A methionine on a β-strand sits at the centre of this binding site on bacterial molybdenum-pterin-binding protein 2, with small hydrophobic residues, hydroxyl groups and charged side chains around it. The binder is a 79-residue minibinder.

Target sequence: MKTSLRNHLKGKIVNIIRGQVVSEIEIETAAGTVASMITTHSLDHLEFKVGDSALAVVKATEVGVEKP

Starting binder sequence: SNNIRFIQFVVADDDPDLTLEEKLIALEDMAEKYKEISARTDDKEQLRIMKSQLKDYVDEVKAAAGGSVDFSYYDRVLQ

All structures here are predicted, and every binding outcome is computed from them rather than measured.

The methionine is target Met37. The binder lays its own strand alongside it, forming backbone hydrogen bonds with target Thr33, Ala35 and Met37. The loop that follows reaches target Thr39, Ser42 and Lys59, while the binder's helices meet target Val21, Glu24 and Glu62. Each candidate is made from the current lead, the best design so far, and compared with it. Swaps always refer to binder residues.

## Candidate 1: Phe6 and Asp29

Predicted affinity for the target after Phe6→Ile/Asp29→Phe is reduced. In the lead, strand residue Phe6 rests against target Val34, and Asp29, in the first helix, grazes target Val22 and Met37. The candidate cannot be placed reliably on the target, so contacts do not reveal which swap is responsible.

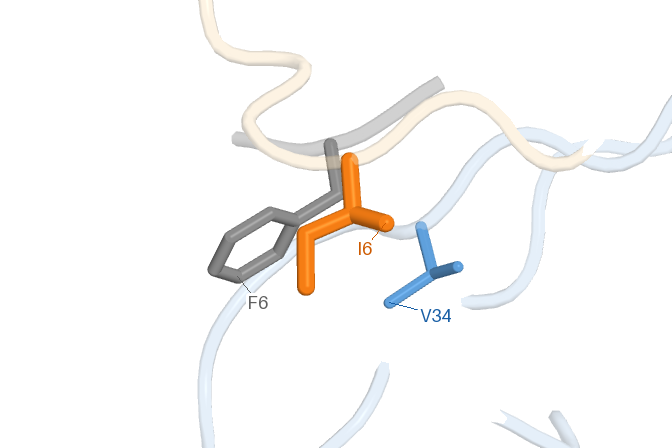
Phe6→Ile beside target Val34, with the old side chain in gray, the new one in orange and the target's residues in blue. Throughout, dashed lines are the polar contacts of just the one model drawn; a bond that most other predictions lack is treated as absent in the text.

## Candidate 2: Ala26 and Asp29

Ala26→Gly/Asp29→His, within the binder's first helix, is predicted to disfavor binding. Ala26 lightly brushes target Val21 and Val22, next to the patch that Asp29 meets. No dependable binding arrangement emerges. Glycine may loosen the helix, but its effect cannot be separated from that of the histidine.

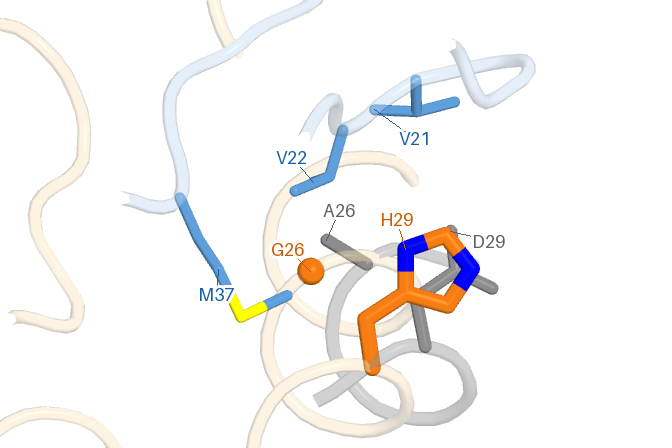
Ala26→Gly/Asp29→His with target Val21, Val22 and Met37.

## Candidate 3: Ile4 and Asp14

The sequence containing Ile4→Thr/Asp14→Met is expected to bind more loosely. Both positions lie in loops: Ile4 leans on target Ala35, and Asp14 hydrogen-bonds to target Thr39 and Ser42. Threonine offers less nonpolar surface, and methionine is a poor partner for hydroxyls. Either could matter, though the candidate's placement is too uncertain to tell.

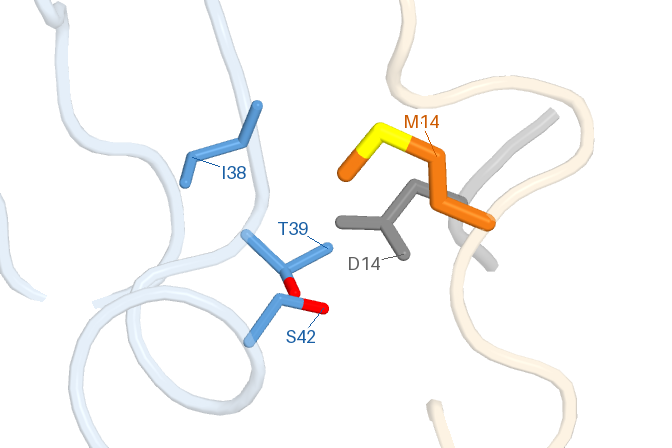
Asp14→Met with target Ile38, Thr39 and Ser42.

## Candidate 4: Ile7 and Ile49

Carrying Ile7→Phe/Ile49→Gln, the modelled complex appears more stable than the current lead. On the strand, Ile7 touches only target Ala35, whereas the phenylalanine also reaches Glu24 and Met37. In the second helix, Gln49 settles against target Glu62, which the isoleucine hardly meets. Binder Asp29 gains contact with target Val22, while binder Gln53 loses its hydrogen bond to Glu62.

The broad ring plausibly covers the target's strands better, although neither swap is tested alone. Both are carried forward.

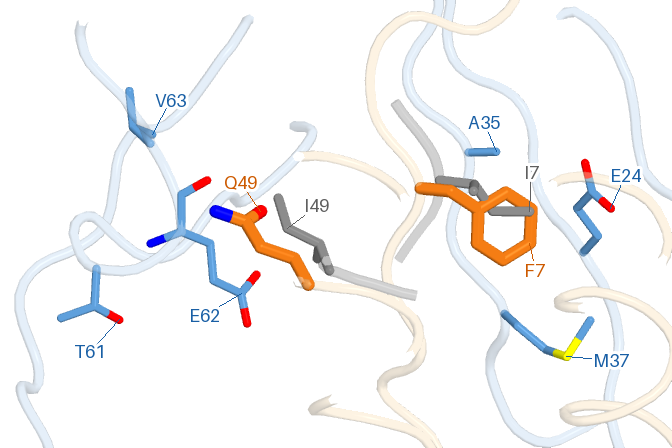
Ile7→Phe/Ile49→Gln with target Glu24, Ala35, Met37 and Glu62.

## Candidate 5: Val11 and Asp15

Val11→Met/Asp15→Asn is predicted to be strongly affinity-lowering. In the lead's loop, Val11 nestles against target Val22 and Met37, while Asp15 has no lasting contact. A longer side chain may fit poorly at position 11, but without a trustworthy model of the complex this is conjecture.

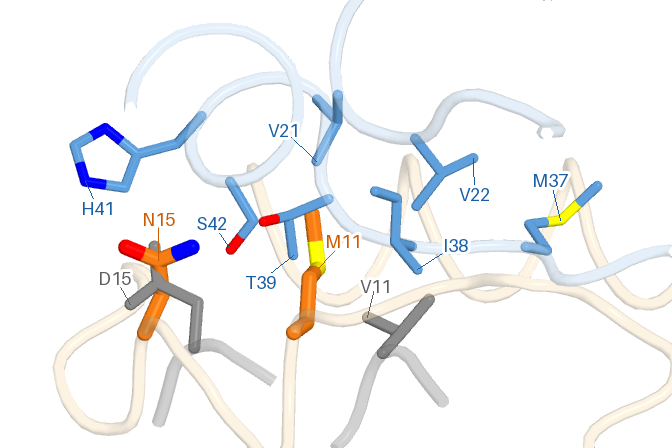
Val11→Met/Asp15→Asn laid onto the earlier design's pose, near target Val22, Met37 and Thr39.

## Candidate 6: Phe7 and Gln49

When Phe7→His/Gln49→Lys is introduced into the current lead, predicted binding declines. His7 keeps contact with target Ala35 but loses Glu24 and Met37, while Lys49 still lies against target Glu62. Binder Gln8 trades its hydrogen bond to Glu62 for one to target Ser36. Poorer coverage by the smaller, more polar ring is a reasonable explanation, though the lysine may contribute.

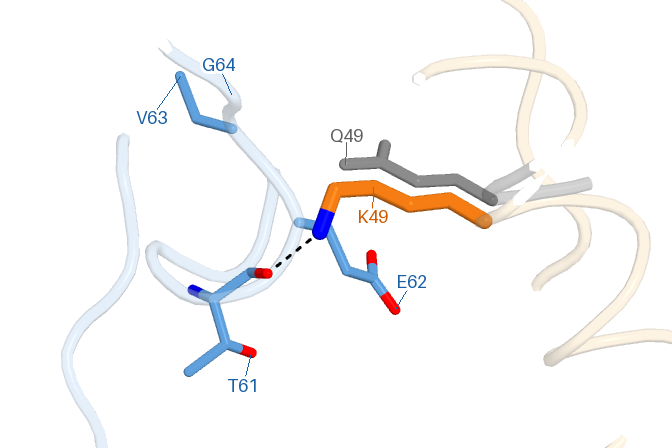
Gln49→Lys with target Thr61, Glu62, Val63 and Gly64.

## Candidate 7: Asp43

Computed affinity after Asp43→Ser is improved. Neither residue makes steady contact from this loop position, and binder Gln8 loses its hydrogen bond to target Glu62, so the contacts do not explain the gain. Ser43 joins the lead.

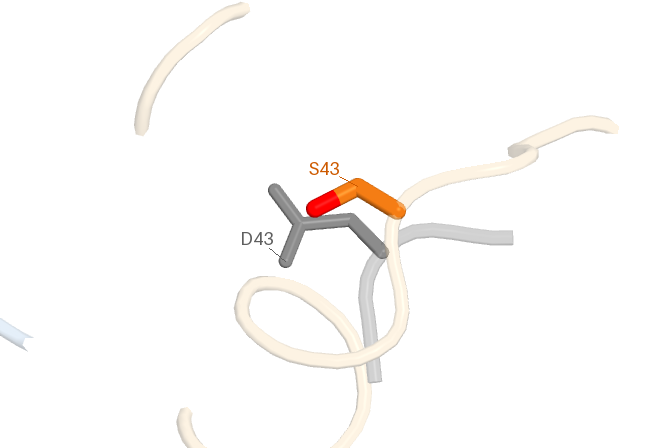
Asp43→Ser, with no target residue close enough to be drawn.

## Candidate 8: Val10

Val10→Asn, just past the binder's strand, is predicted to favor binding. The backbone hydrogen bond with target Met37 persists, while the side chain exchanges packing against target Ile38 for a hydrogen bond to Ser36. Binder Gln8 loses its bond to the backbone of target Val57. Asparagine's polarity or its shape may suit this spot better, and the swap is kept.

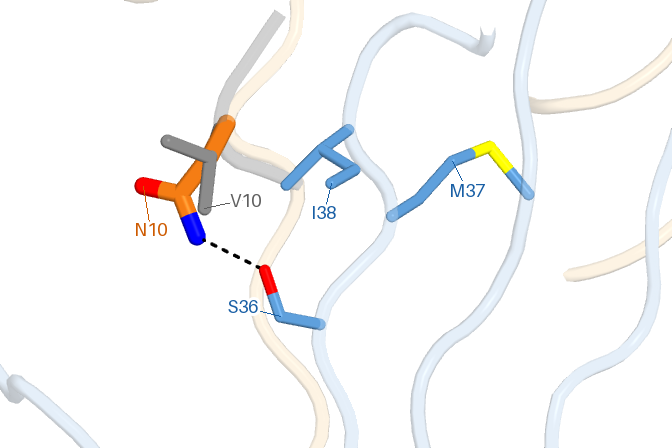
Val10→Asn with target Ser36, Met37 and Ile38.

## Candidate 9: Asp14

The sequence containing Asp14→Leu is expected to bind far more loosely. Asp14 hydrogen-bonds to target Ser42 and to both the backbone and side chain of Thr39. Leucine has a similar branched shape but no polar side-chain atoms, and it holds no steady contact. This single swap suggests that the carboxylate anchors the loop.

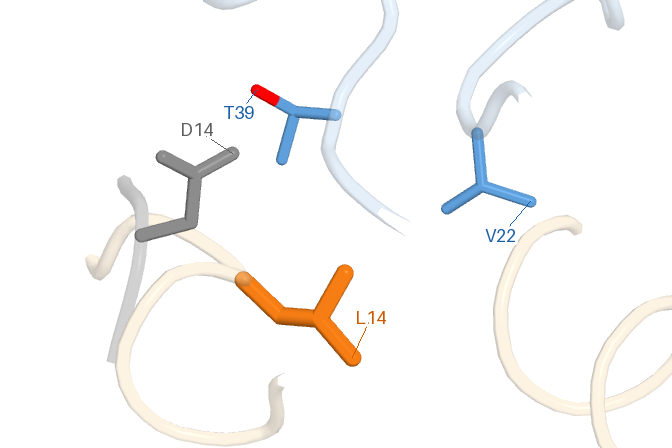
Asp14→Leu, with the old binder laid onto the new pose, near target Val22 and Thr39.

## Candidate 10: Asp13

Carrying Asp13→Glu, the modelled complex appears about as stable as the current lead. The loop's salt bridge to target Lys59 fades to a glancing contact. Keeping a negative charge nearby may be enough, or the bridge may contribute little. The lead retains Asp13.

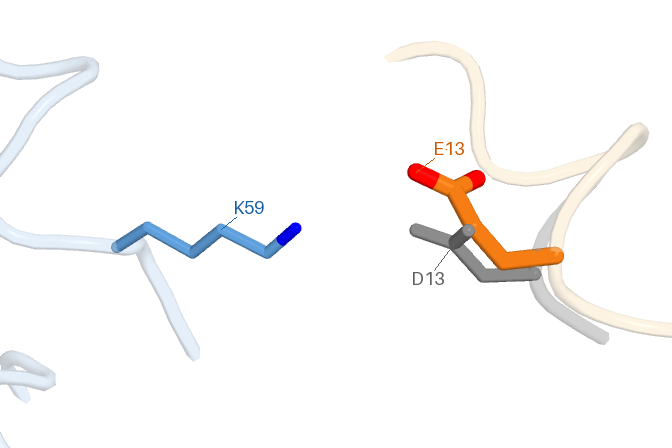
Asp13→Glu with target Lys59.

## Candidate 11: Asn10

Asn10→Thr is predicted to be affinity-lowering. Threonine preserves the hydrogen bonds to target Ser36 and Met37 and even adds one to the Met37 backbone, so these bonds do not explain the loss. Like valine, threonine branches at its β-carbon, which may constrain the backbone unfavorably where the strand ends.

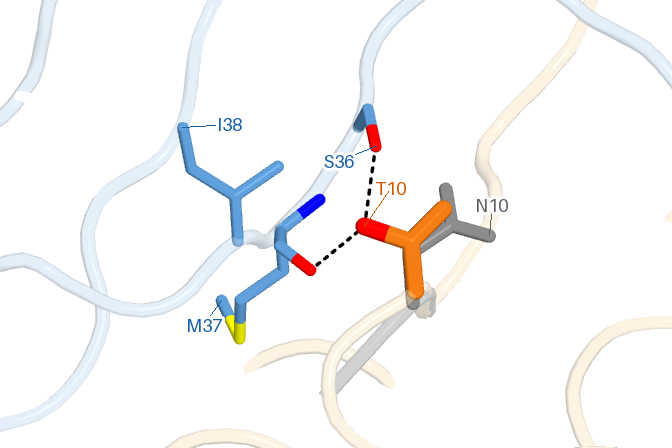
Asn10→Thr with target Ser36, Met37 and Ile38.

## Candidate 12: Asn10 and Gln49

When Asn10→Asp/Gln49→Ile is introduced, predicted binding holds roughly steady. Asp10 loses the hydrogen bond to target Ser36, which binder Gln8 now engages. Ile49 stays against target Glu62 but cannot bond to its backbone as glutamine does.

Unless the swaps offset each other, this suggests that an asparagine-like shape matters more at position 10 than the Ser36 bond, and that Gln49 is dispensable. The lead is unchanged.

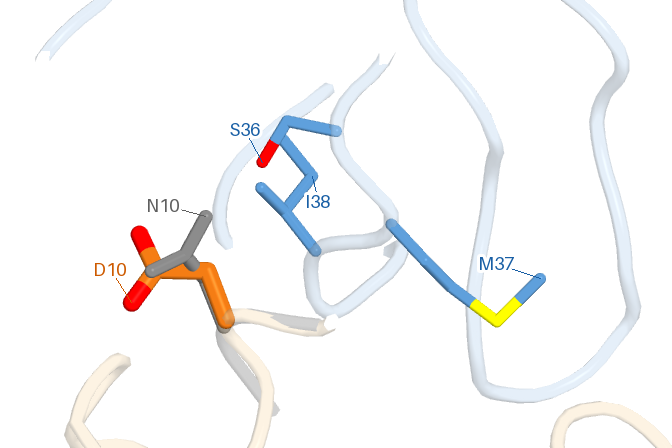
Asn10→Asp with target Ser36, Met37 and Ile38.

## Candidate 13: Lys33

Predicted affinity after Lys33→Tyr is reduced. From the first helix, Lys33 forms a salt bridge with target Glu24 and lies against Met37. Tyrosine touches a wider area and hydrogen-bonds to the backbone of target Ile17, Gly19 and Val22. However, the salt bridge disappears, and binder Phe7 loses contact with target Glu24 and Ala35. The new contacts seem to be worth less than those they displace.

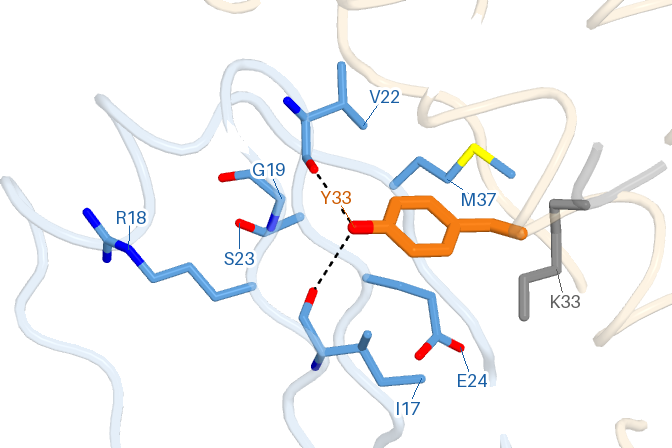
Lys33→Tyr with target Ile17, Gly19, Val22, Glu24 and Met37.

## Candidate 14: Glu45 and Gln53

Glu45→Ala/Gln53→Gly, within the second helix, is predicted to favor binding. Ala45 keeps the contact with target Gly64 and also meets Glu66, hydrogen-bonding to it through the binder's backbone. Gly53 gives up a faint contact with target Glu62, and binder Gln49 loses its bond to that residue's backbone.

Removing a negative charge near target glutamates may ease repulsion, but the credit cannot be divided between the swaps. Both enter the lead.

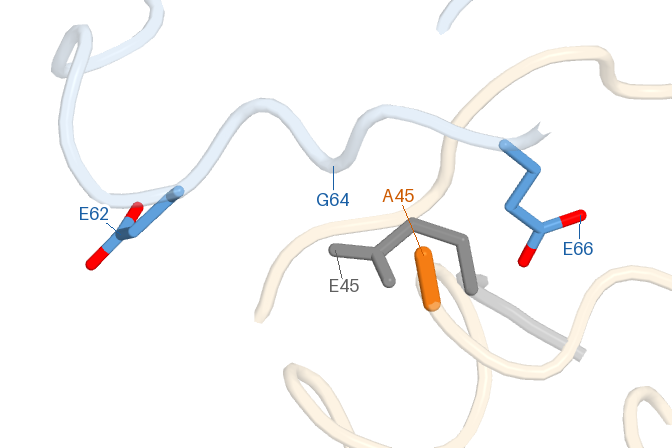
Glu45→Ala with target Glu62, Gly64 and Glu66.

## Candidate 15: Val11 and Asp13

The sequence containing Val11→Met/Asp13→Trp is expected to bind more loosely. Met11 still touches target Val22 but shifts from Met37 to Ile38. Trp13 forfeits the salt bridge to target Lys59 and finds no other steady partner. Binder Asp14 also loses its hold on target Thr39, so the swaps may do harm partly by disturbing this neighbor.

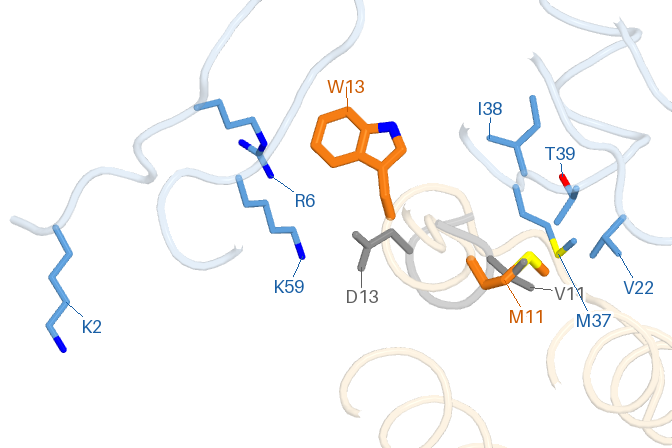
Val11→Met/Asp13→Trp with target Val22, Met37, Ile38, Thr39 and Lys59.

## Candidate 16: Phe9

Carrying Phe9→Thr, the modelled complex appears far less stable than the current lead. Phe9 presses against target Met37 from the strand, whereas threonine scarcely reaches it. Binder Ile4 and Phe7 also lose contact with target Glu26 and Glu24, respectively. Aromatic rings pair well with methionine's polarizable sulfur, and this one may help seat the whole strand.

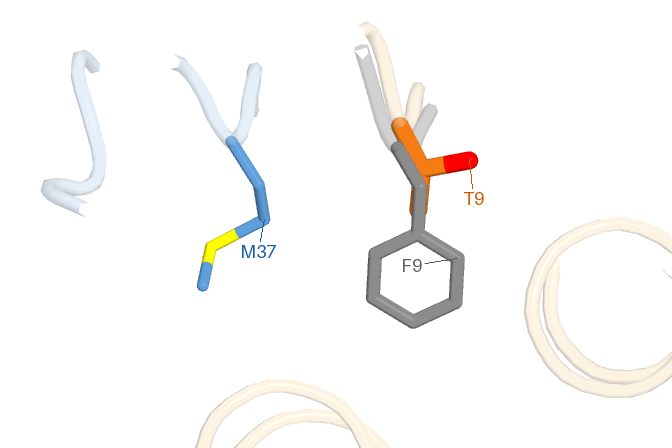
Phe9→Thr with target Met37.

## The resulting design

The best design is candidate 14, which carries Ile7→Phe/Val10→Asn/Asp43→Ser/Glu45→Ala/Ile49→Gln/Gln53→Gly relative to the start. Its predicted binding is far better than the starting binder's, and its interface is modelled with confidence.

Final binder sequence: SNNIRFFQFNVADDDPDLTLEEKLIALEDMAEKYKEISARTDSKAQLRQMKSGLKDYVDEVKAAAGGSVDFSYYDRVLQ

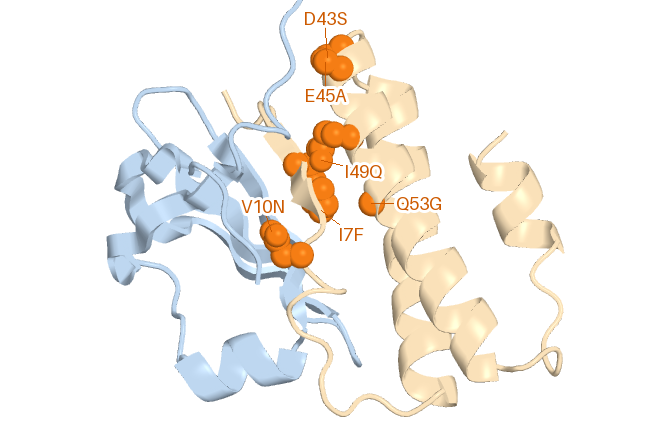
The whole final complex, with the target in pale blue, the binder in pale orange and the side chains that differ from the start as orange spheres.

## What this target wants

The predictions favor a binder strand that pairs with the target backbone from Thr33 to Met37, with phenylalanines at binder positions 7 and 9 covering the methionine. In the following loop they favor asparagine, or perhaps aspartate, at position 10, and especially Asp14 facing target Thr39 and Ser42. Compact Val11 is the safer choice, though methionine is tested there only alongside other swaps.

In the helices, they favor binder Lys33 opposite target Glu24. Small, uncharged residues at binder positions 43 and 45 also accompany gains, the first unexplained by contacts and the second shared with Gly53.

The predictions argue against β-branched residues at position 10, hydrophobic replacements for Asp14, a small polar residue in place of Phe9, and trading the Lys33 salt bridge for a bulky ring, even one that touches more of the target.